The target is the bacterial UPF0102 protein FQY83_16625.

Target sequence: MRSRGAGVEAAAREHLLGAGLRMLAANAAARFGELDLVMLDDDTVVFVEVRYRRSARFGGGAASVDAGKRRRLVLAAQQFLAMHREHRDAPCRFDVVDASGDPAAPQLRWIRDAFRADDA

Starting minibinder sequence: QPIRAETAEELLRLQKEFVARPSSEETFYTLILYGVAIADREEAKGNEEAVDEIEEGALLAIKAKNR

Backbone model:
């Protein structure tokens, strides 16, 4: 069963595509972690973490990615770059898409540059 | 500059060497790929300690690369 997570991830994907990004990968499984979406914004590789919460009121600390999750995302990103030589020299960044409300039609908040690789 | 690692012991040693004296990006990415392959193999054997060590070594190598 994957309806809630898949629907929220699809909504995030469509939002980013609508903003002009192109998709490189979705649900890129890695030993060190999983990448929800990998996008291309011009020449920048963007690793996107998609989060879902039923209530939109959650803010503050919930908007940030905890240290353990950041470490896993950084490791997974490096595995992606190691496996895709064509992107090794590209700049990269980590974004978050917060999704809330109805998972079938969520409210989205796109947080660009949510954290840096050296914050892990 | 290609490096080789076939065992967890060899990989952990190479990760430590990279952390102490970071070298090329090619070496770095090769260590990442060896980490994936060897951790998968050690996990299949049930060797969770080796898997944890390899993952920590990879994180340290990432931090060393970014300095």

All structures and binding effects described here are computed predictions, not experimental measurements.

Trial 1 makes V36E in the starting design, the first parent. Val36, on binder helix 2, sits against the target's Arg31, Phe32 and Gln79. The mutation is predicted to weaken binding and is dropped. Glu36 still reaches Arg31 and Gln79 but loses Phe32 and forms no salt bridge, so it probably gives up a nonpolar contact without compensation.

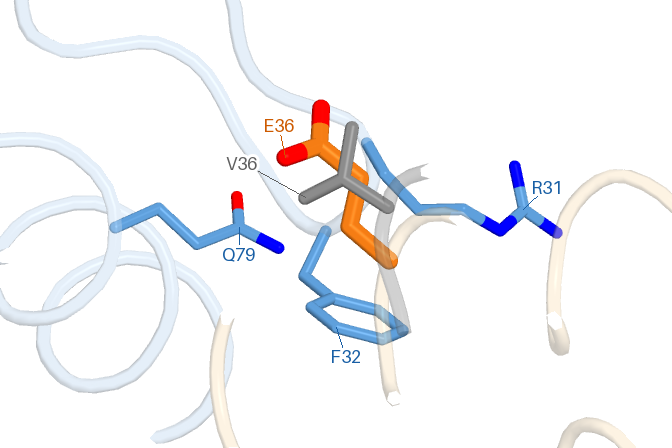
V36E beside target Arg31, Phe32 and Gln79, with the old side chain gray, the new one orange and target residues blue. Each close-up shows one of several predicted models, with close polar atoms joined by dashes; some don't hold up in repeat predictions, and the text doesn't count them.

Trial 2 is Y29D, also on helix 2, where the tyrosine rests on target Leu81, Ala82 and Arg88. Predicted binding weakens, and the parent stays. Asp29 forms a salt bridge with Arg88 but leaves Leu81. Elsewhere, binder Glu55 pairs with target Arg72, and binder Ile32 loses Ala82. The new charge pairs apparently cannot replace the ring's hydrophobic coverage.

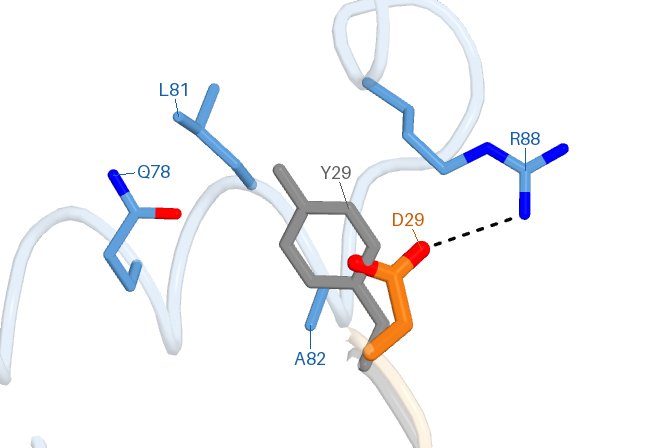
Y29D with target Gln78, Leu81, Ala82 and Arg88.

Trial 3, Y29F, removes only the hydroxyl from that same ring against target Leu81, Ala82 and Arg88. This is predicted to strengthen binding, and the variant becomes the parent. Phe29 touches the same residues, so the contacts do not explain the gain.

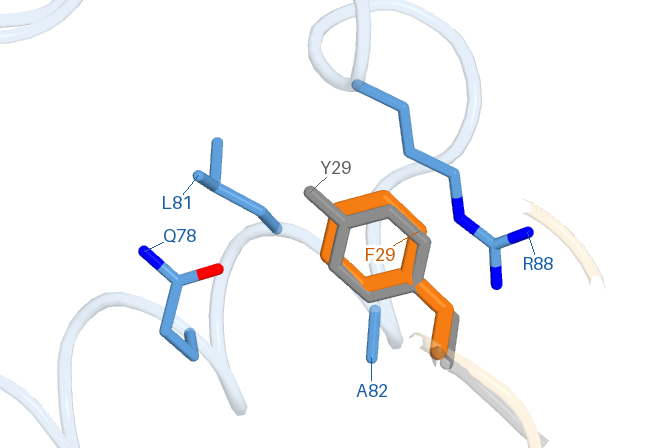
Y29F with target Gln78, Leu81, Ala82 and Arg88.

Trial 4 combines I32Y/V51W. In the parent, Ile32 lies against target Gln78, Gln79 and Ala82, while Val51 on helix 3 only grazes target Arg31. The pair is predicted to weaken binding greatly and is discarded. Tyr32 hydrogen-bonds to the backbone of target Leu75 but leaves Ala82, and Trp51 meets target Arg31 and Phe32. The larger rings may fit poorly despite their added contacts, though either could be responsible.

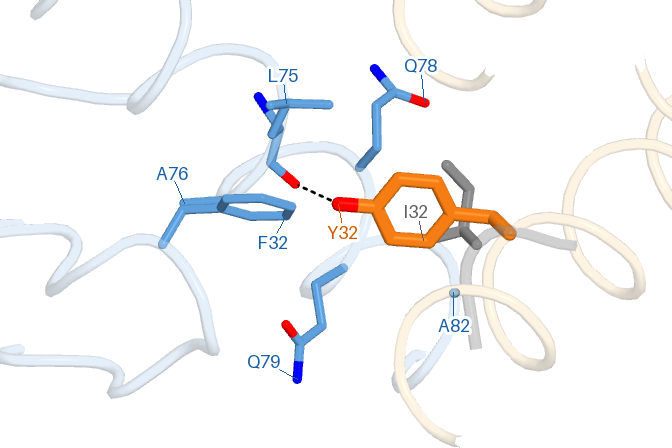
I32Y among target Phe32, Leu75, Gln78, Gln79 and Ala82.

Trial 5, F29Q, replaces the ring lying on target Leu81, Ala82 and Arg88 with a flexible amide. Binding is predicted to weaken sharply, so Phe29 remains. Gln29 keeps Ala82 and Arg88 but loses Leu81, as aspartate did, which suggests that covering this leucine matters. A new salt bridge from binder Glu56 to target Arg71 does not make up the difference.

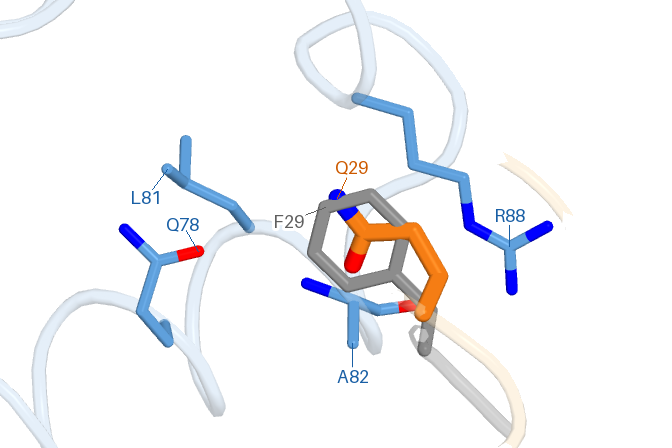
F29Q with target Gln78, Leu81, Ala82 and Arg88.

Trial 6 makes E25T/F29Y/I62T. Binder Glu25 sits near the similarly charged target Asp89, Phe29 covers target Leu81, Ala82 and Arg88, and Ile62 on helix 3 touches target Val74 and Gln78. Together the mutations are predicted to strengthen binding, giving a new parent. Thr25 only brushes Asp89, Tyr29 adds Gln78 to the ring's contacts, and Thr62 keeps Gln78 but loses Val74. Relief of charge repulsion is a plausible reason, especially as tyrosine trailed phenylalanine earlier, but no variant isolates E25T.

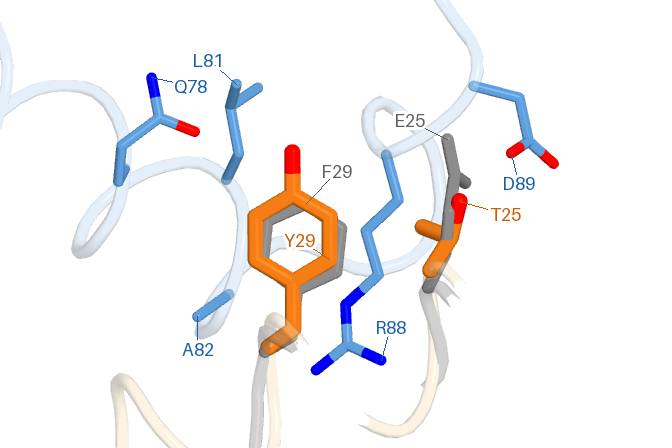
F29Y and E25T with target Gln78, Leu81, Ala82, Arg88 and Asp89.

Trial 7 is F28W/L59I. Phe28 on helix 2 leans on target Gln78, and Leu59 on helix 3 on target Arg71. A large weakening of binding is predicted, and neither mutation is kept. Both new residues retain those partners, and Ile59 adds target Leu75. However, binder Ile32, Val36 and Thr62 lose target Ala82, Phe32 and Gln78, respectively, so the altered shapes may unsettle the wider interface.

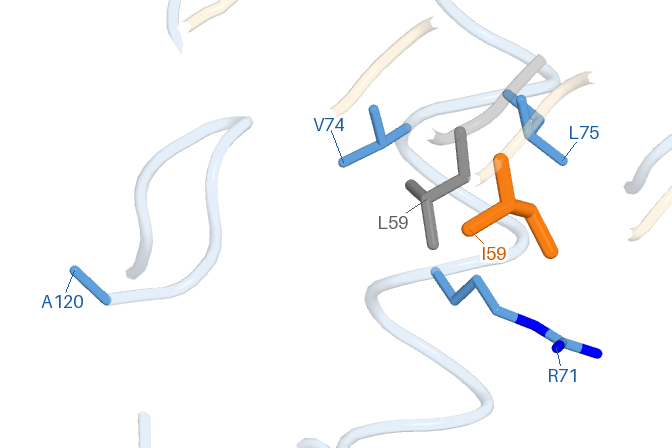
L59I with target Arg71, Val74, Leu75 and Ala120.

Trial 8 introduces I32D/K63Y. Binder Ile32 contacts target Gln78, Gln79 and Ala82, and Lys63 on helix 3 hydrogen-bonds to the backbone of target Ala120. The combination is predicted to weaken binding severely and is dropped. The variant has no reliable bound arrangement from which to read contacts. Burying a carboxylate against the target helix could be costly, as could losing the lysine's hydrogen bond.

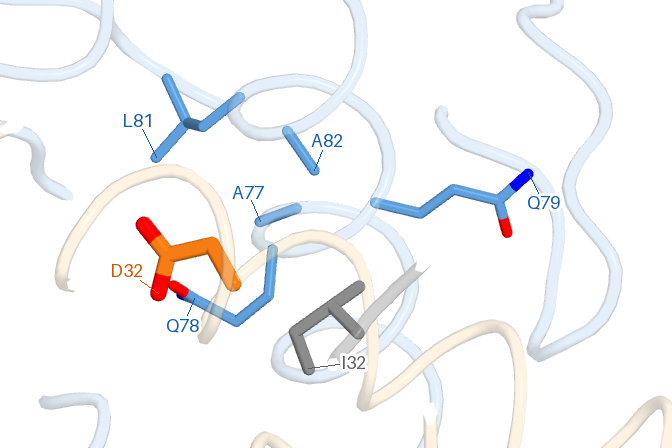
I32D laid onto the parent's pose, with target Ala77, Gln78, Gln79, Leu81 and Ala82.

Trial 9, V36W/A39E, alters helix 2 where Val36 meets target Phe32 and Gln79 and Ala39 meets target Arg31. Predicted binding is much weaker, leaving the parent unchanged. The binder cannot be placed with confidence, so there is no evidence that Glu39 pairs with the arginine. One possibility is that these sites lack room for the larger side chains.

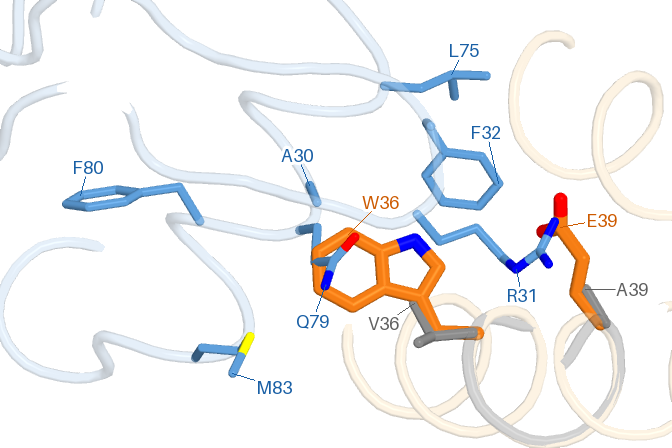
V36W/A39E laid onto the parent's pose, near target Arg31, Phe32, Leu75, Gln79 and Met83.

Trial 10 makes D40L/E55D/L59A. Asp40 on helix 2 and Glu55 on helix 3 both form salt bridges with target Arg31. Glu55 also touches target Phe32, and Leu59 touches target Arg71. The set is predicted to weaken binding greatly and is not retained. Its bound geometry is uncertain, but removing one acid and shortening the other probably loosens the hold on Arg31, while alanine offers Arg71 less surface.

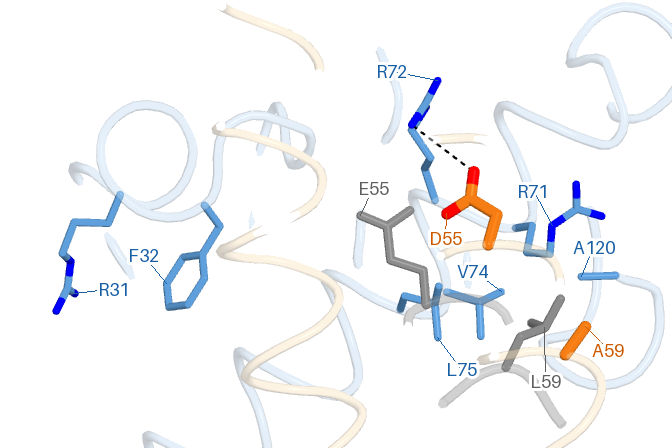
E55D and L59A near target Arg31, Phe32, Arg71, Arg72 and Leu75.

Trial 11 is I32Q/V36D/D40Y, along one face of helix 2. Ile32 touches target Gln78, Gln79 and Ala82, Val36 touches target Phe32 and Gln79, and Asp40 pairs with target Arg31. Far weaker binding is predicted, so the parent stands. No dependable pose emerges. The mutations make nonpolar sites polar and remove a charge partner, and any of them might contribute.

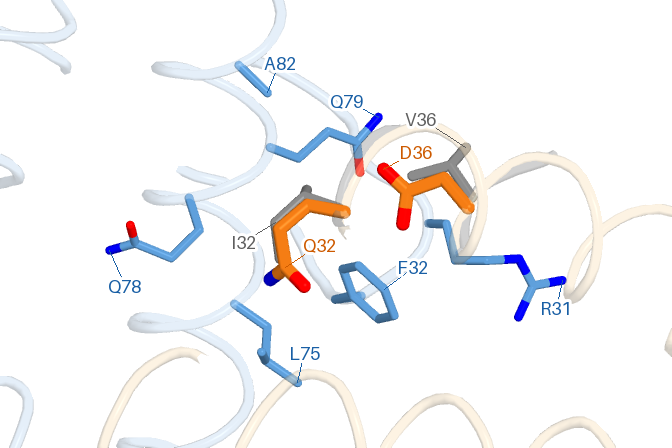
V36D and I32Q laid onto the parent's pose, near target Arg31, Phe32, Gln78, Gln79 and Ala82.

Trial 12, D40W, changes only the aspartate paired with target Arg31. That alone is predicted to weaken binding sharply, and Asp40 stays. Trp40 hardly reaches the arginine, and binder Ala39 loses its contact with it too. This points to the value of the salt bridge, although tryptophan's bulk may add to the cost.

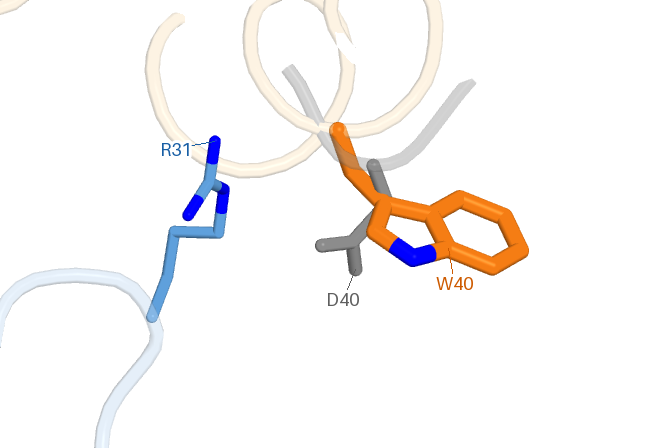
D40W beside target Arg31.

Trial 13 pairs F28Q/N66I. Binder Phe28 rests on target Gln78, while Asn66, near the end of helix 3, skims target Ala117 and Asp118. These mutations are predicted to weaken binding substantially and are set aside. Gln28 hydrogen-bonds to Gln78, and binder Tyr29 to the backbone of target Arg88, but Ile66 finds no lasting contact and binder Ile32 loses target Ala82. Hydrogen bonds may be a poor exchange for the ring's broad surface, though N66I cannot be ruled out.

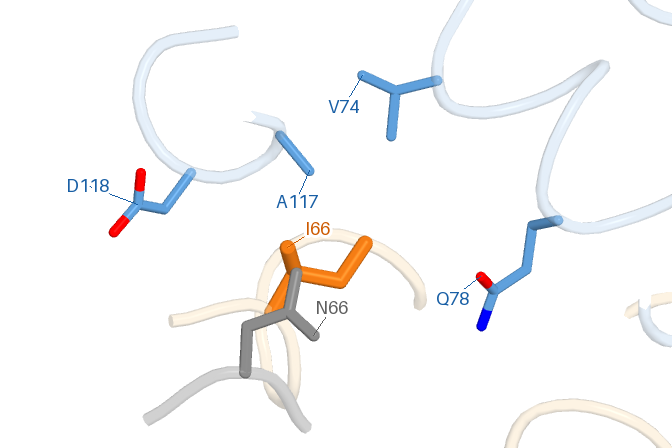
N66I with target Val74, Gln78, Ala117 and Asp118.

Trial 14 makes Y29Q/D40Y. The parent's Tyr29 spans target Gln78, Leu81, Ala82 and Arg88, and its Asp40 pairs with target Arg31. Modelled binding weakens greatly, so neither carries forward. Gln29 keeps only Ala82, and Tyr40 lies against Arg31 without a complementary charge. Binder Val36 and Ala58 pick up target Arg31 and Phe32, respectively, which seems too little to offset the lost ring and salt bridge.

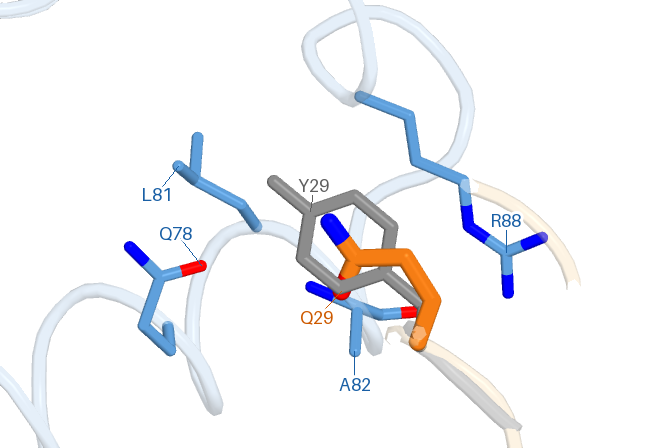
Y29Q with target Gln78, Leu81, Ala82 and Arg88.

Trial 15, Y29E/E55V, replaces the same ring over target Leu81 and its neighbors, along with the glutamate that engages target Arg31 and Phe32. The prediction is a steep weakening of binding, and the parent is kept. Placement is too uncertain to assign new contacts. A cost at position 29 would match the aspartate and glutamine results, and valine cannot supply Glu55's salt bridge.

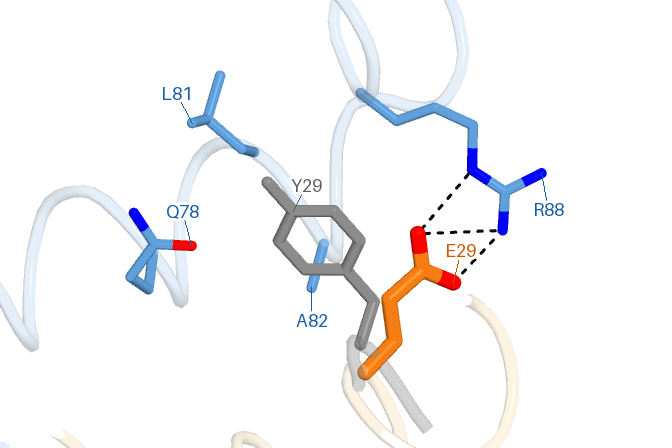
Y29E with target Gln78, Leu81, Ala82 and Arg88.

Trial 16 is A58M/T62V, both on helix 3. Ala58 makes only glancing contact with target Leu75, and Thr62 touches target Gln78. The pair is predicted to strengthen binding and becomes the parent. Met58 reaches target Phe32, which binder Val36 no longer touches, and Val62 contacts target Val74 as well as Gln78. Better coverage of these hydrophobic residues is the likely reason, though the contributions cannot be separated.

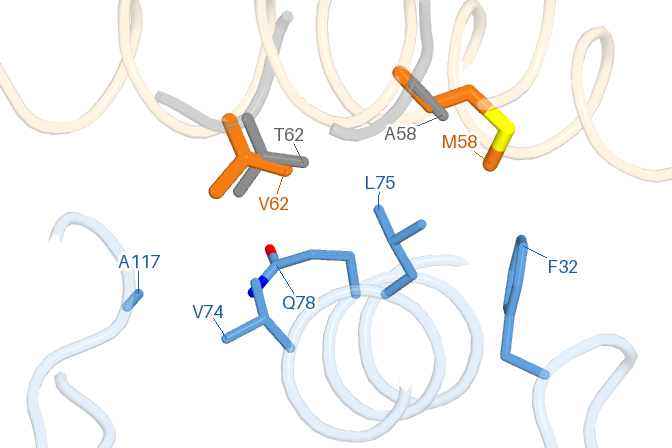
A58M/T62V with target Phe32, Val74, Leu75, Gln78 and Ala117.

Trial 17 makes Y29E/V36M/D40L. In this parent, Tyr29 covers target Leu81, Ala82 and Arg88, Val36 touches target Gln79, and Asp40 pairs with target Arg31. Binding is predicted to weaken greatly, and the variant is dropped. Glu29 forms salt bridges with target Arg85 and Arg88 but loses Leu81, Met36 adds target Phe32, and Leu40 scarcely meets Arg31. Binder Ile32, Leu33 and Val62 also lose target Ala82, Met83 and Val74, respectively. As with Y29D, new charge pairs appear insufficient to repay what is lost.

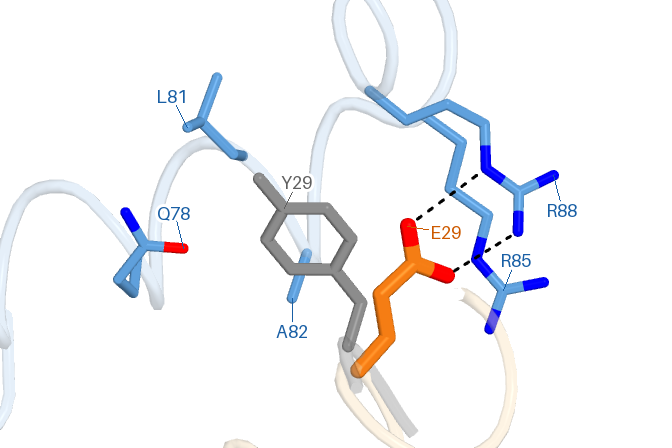
Y29E with target Gln78, Leu81, Ala82, Arg85 and Arg88.

The best design overall comes from trial 16. It differs from the start by E25T/A58M/I62V and is predicted to bind much more strongly, with a confidently modelled interface.

Final sequence: QPIRAETAEELLRLQKEFVARPSSTETFYTLILYGVAIADREEAKGNEEAVDEIEEGMLLAVKAKNR

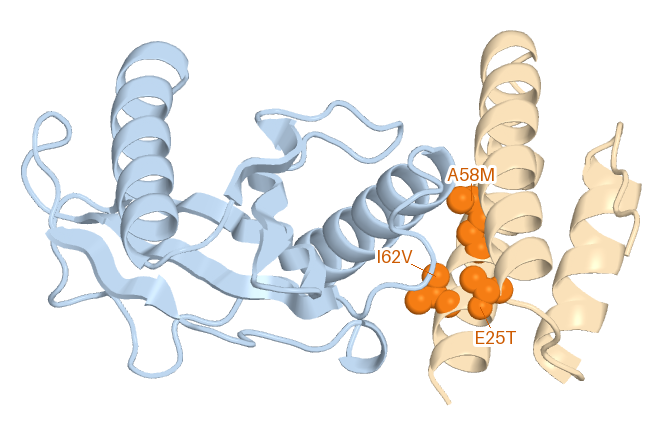
The final complex, with the target pale blue, the binder pale orange and side chains that differ from the start shown as orange spheres.

Against this target, the predictions favor a nonpolar binder face along the helix that carries Val74, Gln78, Leu81 and Ala82. The clearest preference is an aromatic ring at binder position 29, phenylalanine or tyrosine, covering target Leu81. Binder Phe28, Ile32, Leu33 and a compact Val36 complete that face on helix 2. On helix 3, the favored combination puts Met58 on target Phe32, Leu59 on target Arg71 and Val62 on target Val74, with Lys63 bonding to the backbone of target Ala120. Support for these helix 3 residues, and for Phe28 and Ile32, comes from combined mutations, while Leu33 is untested.

Around target Arg31, the predictions favor acids, with binder Asp40 best supported, Glu43 and Glu55 also forming salt bridges, and a small Ala39 alongside. Near target Asp89, a neutral residue at binder position 25 appears preferable to an acid. The predictions disfavor acids or glutamine at binder position 29, acids at 36 and bulky uncharged replacements for Asp40. Variants with larger rings at 28, 32 or 36, or polar residues at 28 or 32, also fare poorly, though always alongside other mutations. An extra salt bridge or hydrogen bond is generally not predicted to help here when it comes at the expense of the existing hydrophobic fit.